The target is a DUF1801 domain-containing protein from Gordonia sp. X0973.

Target sequence: MAKTRPTGESVTDFIASIANARRRADTSTAVEMFRSVTGARPEMWGPSIIGFGRNPYTTADGAEHDWFTVGLSPRRQALTLYGISEAAHADLLDRLGPHTTGKGCLYVKNLADVDEEVLRRLVEISWRENDDAATTT

Starting binder: DMSLEEKKKELKEMLKEGFEEYGKKFTKEDEKLIDEAKNEKELYKVMEKILSKMSDPEYQVLMQEAMDIIEN

This is the structural model for those sequences.
């Protein structure tokens, strides 16, 4: 069975369970930022991803899969920010502060080291470009 | 805690299942890259290379599962 699905588990309880105080605080701050930018309710996906919105995808074999539009997960190495288009927004990424990237995602070790307004802008652009659910329109 | 070799075994099993689910081929070359990794840092780099062929959401799903294994 696919491991990463909406679980119905409490986001508040998950955040409270994060042992590292800095990672817990950064996760809480990022959730509030994502909620503010998206207007969407945060949901747990699998054991550790907090997702916003719905953006299903189709794989090459034609199968359809549920996914979120943007999301985040506190990992050991970094706070992972999903759904952020790194290739299309290089200028904003250059101004963000310390980060690394994966495919459609950012890895940030400490939110205090990045520019909050640049990050908020990246989330806003990513939400608008990738949200085909149109739940608010 | 898992040893490096146990992590490699679990990664290969997870990737074989994931690649099959997504209609992609997990090759002998991919397996060799995992086998040759000498530590967790190299495993992260190998996962980035192996998963480069995935679409963005496929990458995100499989990479977070790989991180669960590596961080175990």

Every structure and binding verdict here comes from computation rather than experiment.

We begin with isoleucine in place of Glu21, in the binder's first helix, and alanine in place of Tyr59, in its fourth. This complex is predicted to bind more tightly than the starting one, so it becomes the running best. Glu21 only grazes the target, whereas isoleucine lies against the target's Met1, a natural hydrophobic partner. Alanine gives up the tyrosine's hydrogen bond to the target's Tyr107, but the binder's Glu48 takes over that bond and also reaches the backbone of the target's Lys103. Either edit could be responsible.

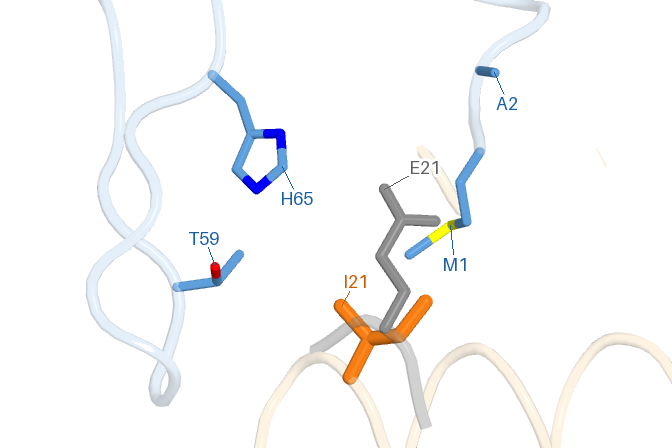
Isoleucine in place of Glu21 near the target's Met1 and Ala2, with the old side chain gray, the new one orange and target residues blue. Throughout, dashed lines are the polar contacts of just the one model drawn; some don't hold up in repeat predictions, and the text doesn't count them.

Next come asparagine in place of Glu36, serine in place of Asp56 and aspartate in place of Glu71. The predicted effect is unfavorable, and we keep the running best. Position 36, in the second helix, has no lasting contact either way. In the fourth helix, serine loses the salt bridge to the target's Lys103, while the shorter aspartate still touches the target's Arg76 but loses the salt bridge to Arg75. We cannot assign the cost to one edit.

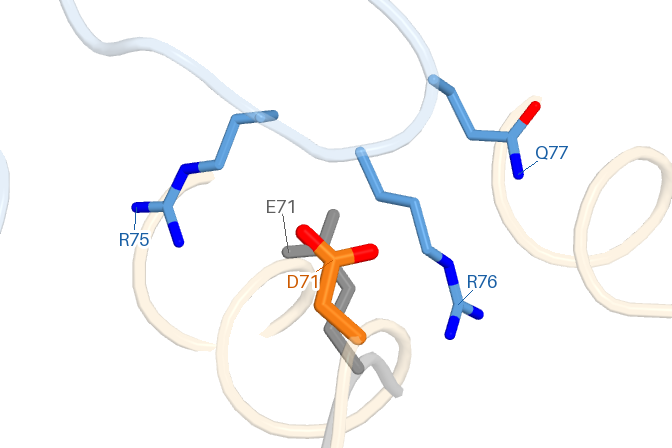
Aspartate in place of Glu71 beside the target's Arg75, Arg76 and Gln77.

If serine in place of Asp56 goes ahead alone, the running best is expected to be roughly matched, so we leave it unchanged. The salt bridge to the target's Lys103 disappears, while the binder's Gln60 picks up contact with the target's Gly104. That charge pair seems dispensable on its own.

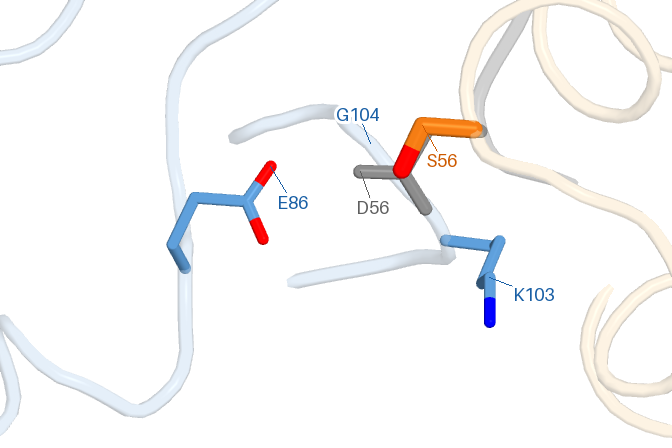
Serine in place of Asp56 near the target's Glu86, Lys103 and Gly104.

Now take aspartate in place of Ser52, phenylalanine in place of Pro57 and aspartate in place of Glu71. The complex is modelled to bind about as tightly as the running best, which stays. Asp52, in the third helix, gains a backbone hydrogen bond to the target's Lys103. Phenylalanine, early in the fourth, keeps the proline's contacts with the target's Tyr57 and Trp67 and adds Asn55. This time Asp71 holds the salt bridge to the target's Arg75. The added contacts bring no net gain.

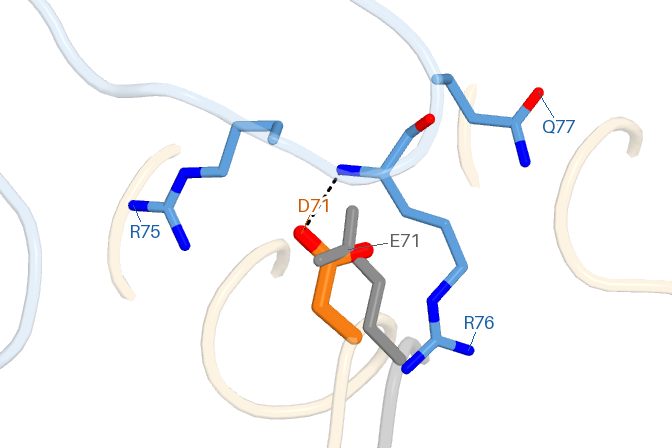
Aspartate in place of Glu71, shown with the target's Arg75, Arg76 and Gln77.

For tryptophan in place of Glu40, glycine in place of Met54 and arginine in place of Leu62, the computed call is strongly unfavorable, and we drop them. No reliable bound arrangement emerges, so we can only reason from what is removed. Glu40, in the third helix, had a salt bridge to the target's Arg76, and Leu62, in the fourth, offered a hydrophobic surface to the target's Met1. Glycine may also loosen the loop between those helices.

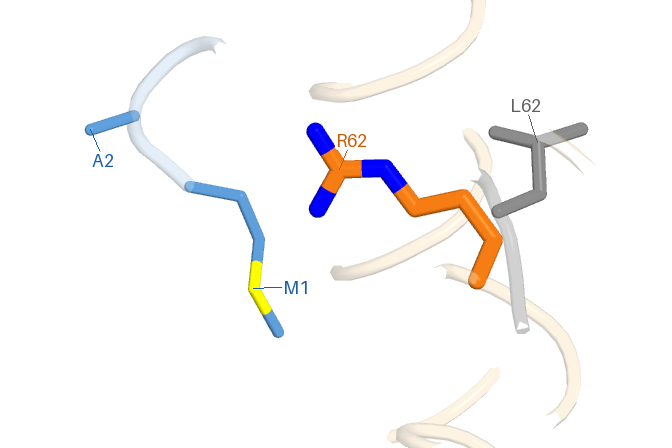
Arginine in place of Leu62 near the target's Met1 and Ala2.

With glutamate in place of Met67, in the fourth helix, the running best is predicted to remain the better binder, and it stays. Methionine rests against the target's Arg75. Glutamate adds a salt bridge there and hydrogen bonds to the target's Thr80 and Tyr82. Meanwhile, the binder's Gln64 trades its bonds to the target's Ser48, Ser73 and Tyr82 for one to Thr4. These exchanges do not clearly explain the decline.

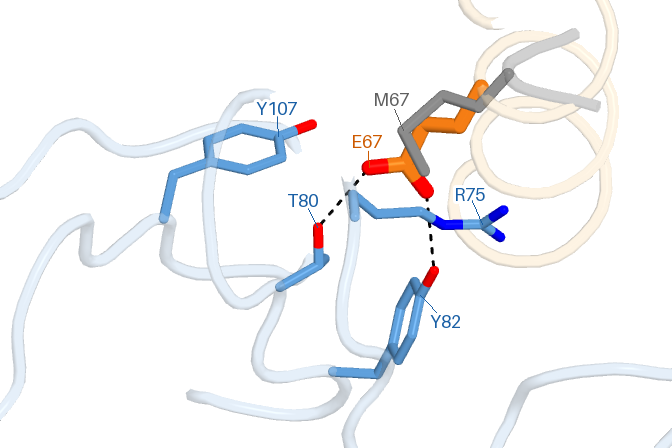
Glutamate in place of Met67 among the target's Arg75, Thr80, Tyr82 and Tyr107.

The next design has valine in place of Ile21, histidine in place of Ala59 and proline in place of Gln60. Its predicted binding is far weaker, and we set it aside. The binder shifts, with valine meeting the target's Pro47 instead of Met1 and histidine finding no steady partner. Gln60 had hydrogen bonds to the target's Trp67 and the Gly104 backbone, whereas proline merely touches Trp67. The binder's Glu48 and Asp56 also lose their bonds to the target's Lys103. Proline distorting the fourth helix is a plausible, unisolated cause.

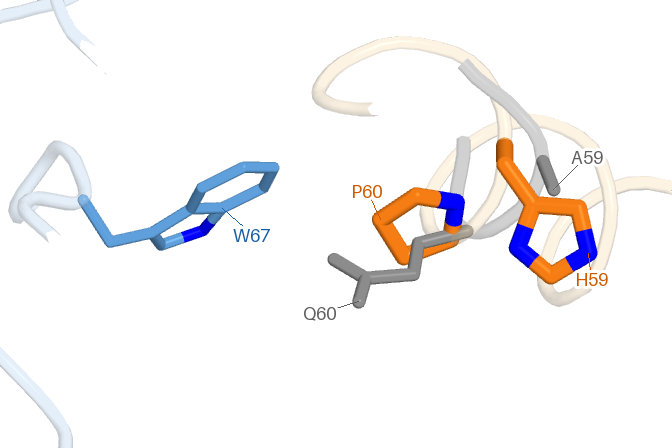
Proline in place of Gln60 and histidine in place of Ala59 near the target's Trp67, with the old binder laid onto the new pose.

Consider arginine in place of Glu48, leucine in place of Met67 and tyrosine in place of Asp68. The predicted effect is severely unfavorable, so none is kept. The model cannot place this binder with confidence. Glu48, in the third helix, had bonded to the target's Tyr107 and Lys103 backbone, while Met67 touched the target's Arg75 and Asp68 paired with its charge. Removing acids and adding arginine probably suits this positively charged surface poorly.

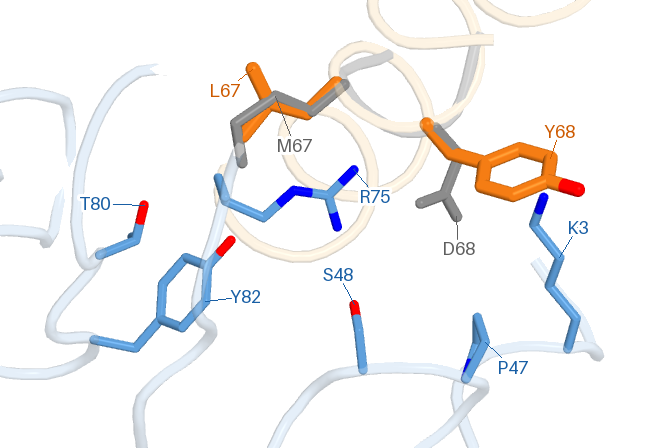
Tyrosine in place of Asp68 and leucine in place of Met67 near the target's Pro47, Arg75 and Tyr82, with the variant laid onto the earlier design's pose.

If we put alanine in place of Asp56, histidine in place of Gln60 and lysine in place of Met63, the running best is expected to be much the better binder, and it stays. There is no trustworthy model of the complex. Met63 had only brushed the target's Tyr107, and losing Asp56 was tolerated earlier. Suspicion therefore falls on disturbing Gln60's hydrogen bonds or adding a positive charge to the fourth helix.

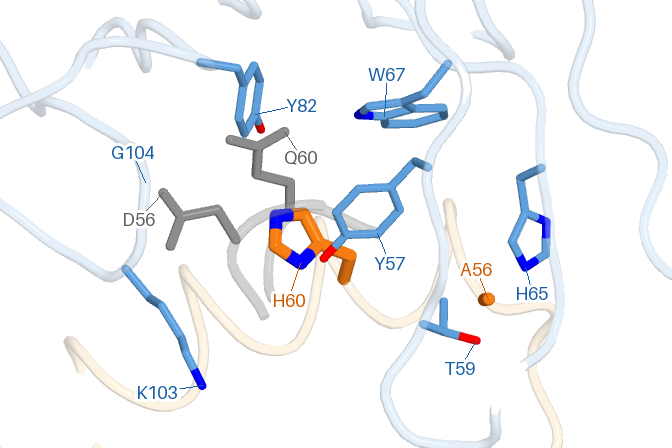
Histidine in place of Gln60 and alanine in place of Asp56 near the target's Trp67, Tyr82, Lys103 and Gly104.

With isoleucine in place of Pro57, the complex is predicted to bind more tightly, and this becomes the running best. Both residues touch the target's Tyr57 and Trp67, but the branched isoleucine may fit these rings better. Elsewhere, the binder's Ile21 gains contact with the target's Thr59 and a backbone-to-backbone hydrogen bond with Ala60, so some benefit may be indirect.

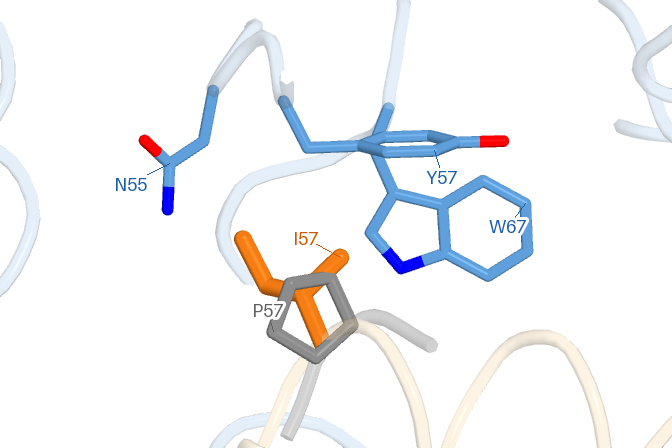
Isoleucine in place of Pro57 beside the target's Asn55, Tyr57 and Trp67.

Now we combine phenylalanine in place of Tyr22, glutamate in place of Met67 and aspartate in place of Glu71. The computed call is favorable, and all three are carried forward. Phenylalanine, in the first helix, keeps the tyrosine's contacts with the target's Tyr57 and Thr59. Glu67 again bonds to the target's Arg75, Thr80 and Tyr82, while Asp71 stays on Arg76 and releases Arg75. Glutamate at 67 fared worse alone, so its value appears to depend on context. Perhaps the shorter acid at 71 eases competition for Arg75, but no design isolates that.

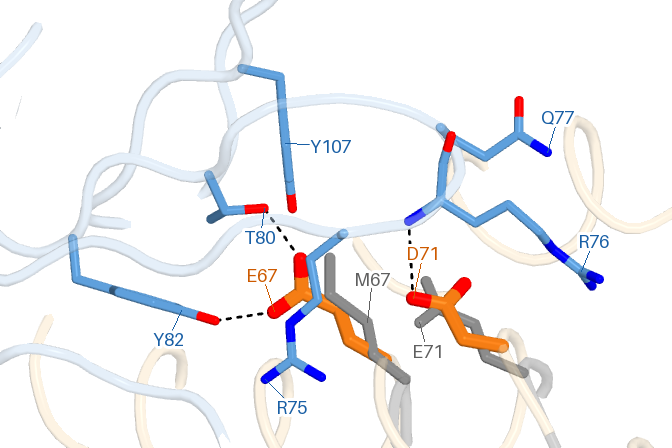
Glutamate in place of Met67 and aspartate in place of Glu71 near the target's Arg75, Arg76, Thr80 and Tyr82.

Should methionine in place of Glu65 go ahead, the running best is predicted to be about matched, and we keep it. Both side chains reach from the fourth helix to the target's Met1. The binder's Glu17 gains a hydrogen bond to that residue's backbone, without evident benefit.

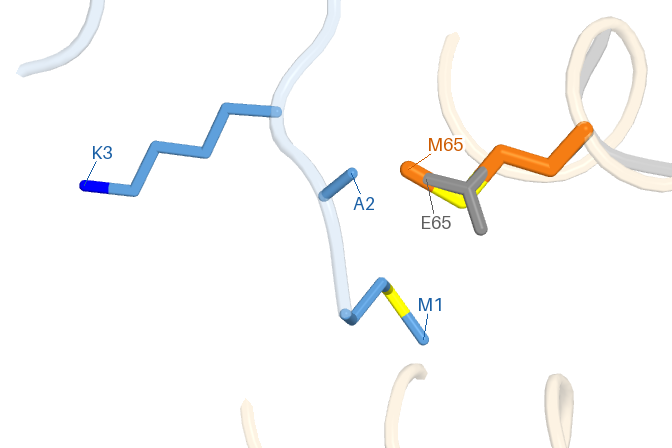
Methionine in place of Glu65 beside the target's Met1, Ala2 and Lys3.

With phenylalanine in place of Met54, threonine in place of Asp68 and serine in place of Asp71, modelled binding is much weaker, and the design is dropped. No dependable binding geometry is found. Met54, in the loop, hardly met the target, but Asp68 had a salt bridge to the target's Arg75 and Asp71 bonded to the Arg76 backbone. Stripping acids from beside these arginines is a likely cost, though the loop edit may contribute.

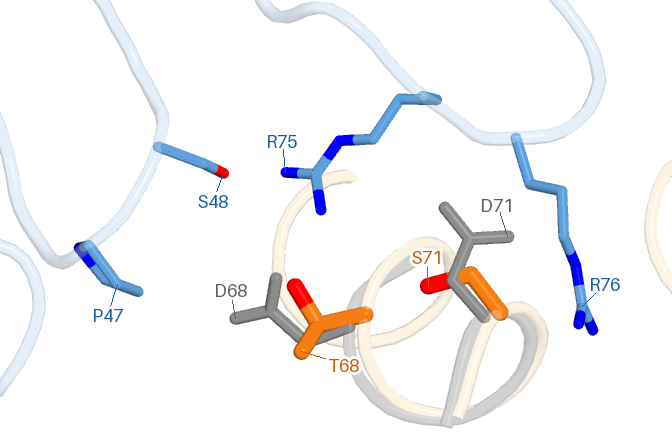
Threonine in place of Asp68 and serine in place of Asp71 near the target's Arg75 and Arg76, with the variant laid onto the earlier design's pose.

For leucine in place of Asp56 and tryptophan in place of Ile57, the prediction is unfavorable, and the running best stands. Leucine touches the target's Lys103 without pairing with its charge. Tryptophan keeps the target's Trp67 and reaches Asn55 and Asn130, but loses Tyr57. It may be too bulky to sit against both rings, although the leucine could share the cost.

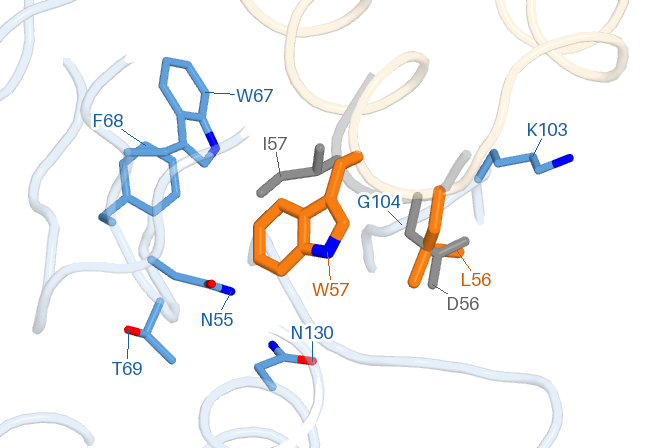
Tryptophan in place of Ile57 and leucine in place of Asp56 near the target's Asn55, Trp67, Lys103 and Asn130.

If we use alanine in place of Gln64 and glutamine in place of Asp71, the running best is expected to be roughly equalled, so it remains. Alanine, midway along the fourth helix, loses the target's Thr4 and Ile49 but still touches Trp67 and Tyr82. Gln71 keeps the bond to the target's Arg76 backbone and also touches Arg75, suggesting that position 71 needs no charge here.

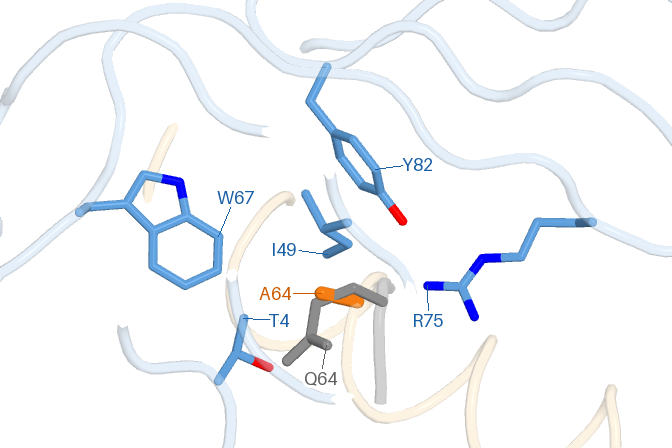
Alanine in place of Gln64 among the target's Thr4, Ile49, Trp67, Arg75 and Tyr82.

With leucine in place of Glu65, the complex is predicted to bind about as tightly as the running best, and the edit is not kept. As with methionine, contact with the target's Met1 persists and the binder's Glu17 bonds to its backbone. Hydrophobicity alone seems to add little here.

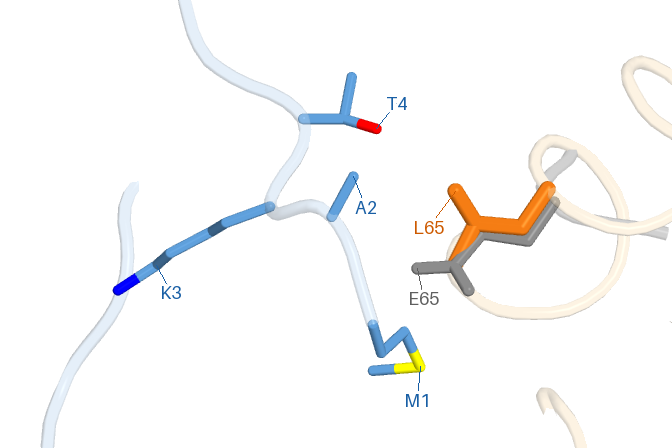
Leucine in place of Glu65 beside the target's Met1, Ala2, Lys3 and Thr4.

Take glutamate in place of Lys41, alanine in place of Gln64 and isoleucine in place of Glu65. The computed effect is favorable, and we carry all three forward. Lys41, in the third helix, had no steady contact, and glutamate only skims the target's Gln77, though the charge reversal may suit the nearby arginines. Ala64 trades glutamine's contacts for a backbone hydrogen bond to the target's Arg75. Ile65 stays against the target's Met1, and the binder's Asp68 gains contact with the target's Pro47. The credit cannot be divided among the edits.

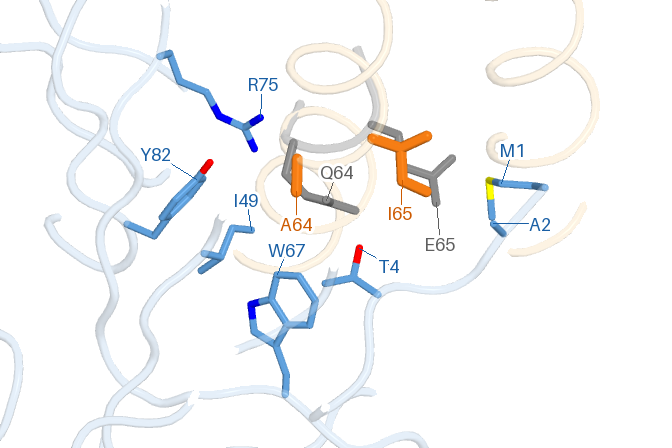
Alanine in place of Gln64 and isoleucine in place of Glu65 near the target's Met1, Trp67, Arg75 and Tyr82.

That design is the best overall, with a confidently modelled interface and far better predicted binding than the start.

Final binder: DMSLEEKKKELKEMLKEGFEIFGKKFTKEDEKLIDEAKNEEELYKVMEKILSKMSDIEAQVLMAIAEDIIDN

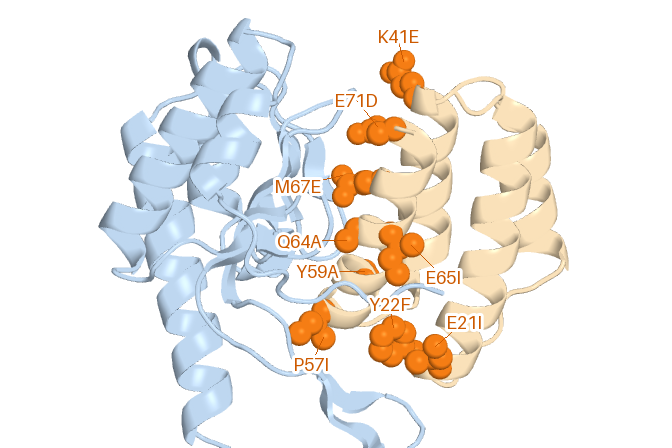
The whole final complex, with the target pale blue, the binder pale orange and side chains that differ from the start as orange spheres.

So what does this target want? The predictions favor hydrophobic side chains against its Tyr57, Thr59 and Trp67, supplied by the binder's Ile21, Phe22, Ile57 and Val61. Isoleucine at 57 is the only gain traced to a single edit. They also favor keeping the binder's Gln60 bonded to the target's Trp67 and Gly104, and Glu48 bonded to the target's Tyr107 and Lys103.

Around the target's Arg75 and Arg76, the predictions favor acids at binder positions 40 and 68, glutamate at 67 in the right company, and a hydrogen-bonding residue such as aspartate or glutamine at 71. Alanine suffices at 59 and 64, and position 65 accepts several side chains against the target's Met1.

They argue against proline at 60, tryptophan at 57, added positive charge and loss of the acids at 40, 48 and 68, though each of those warnings comes from edits made in combination.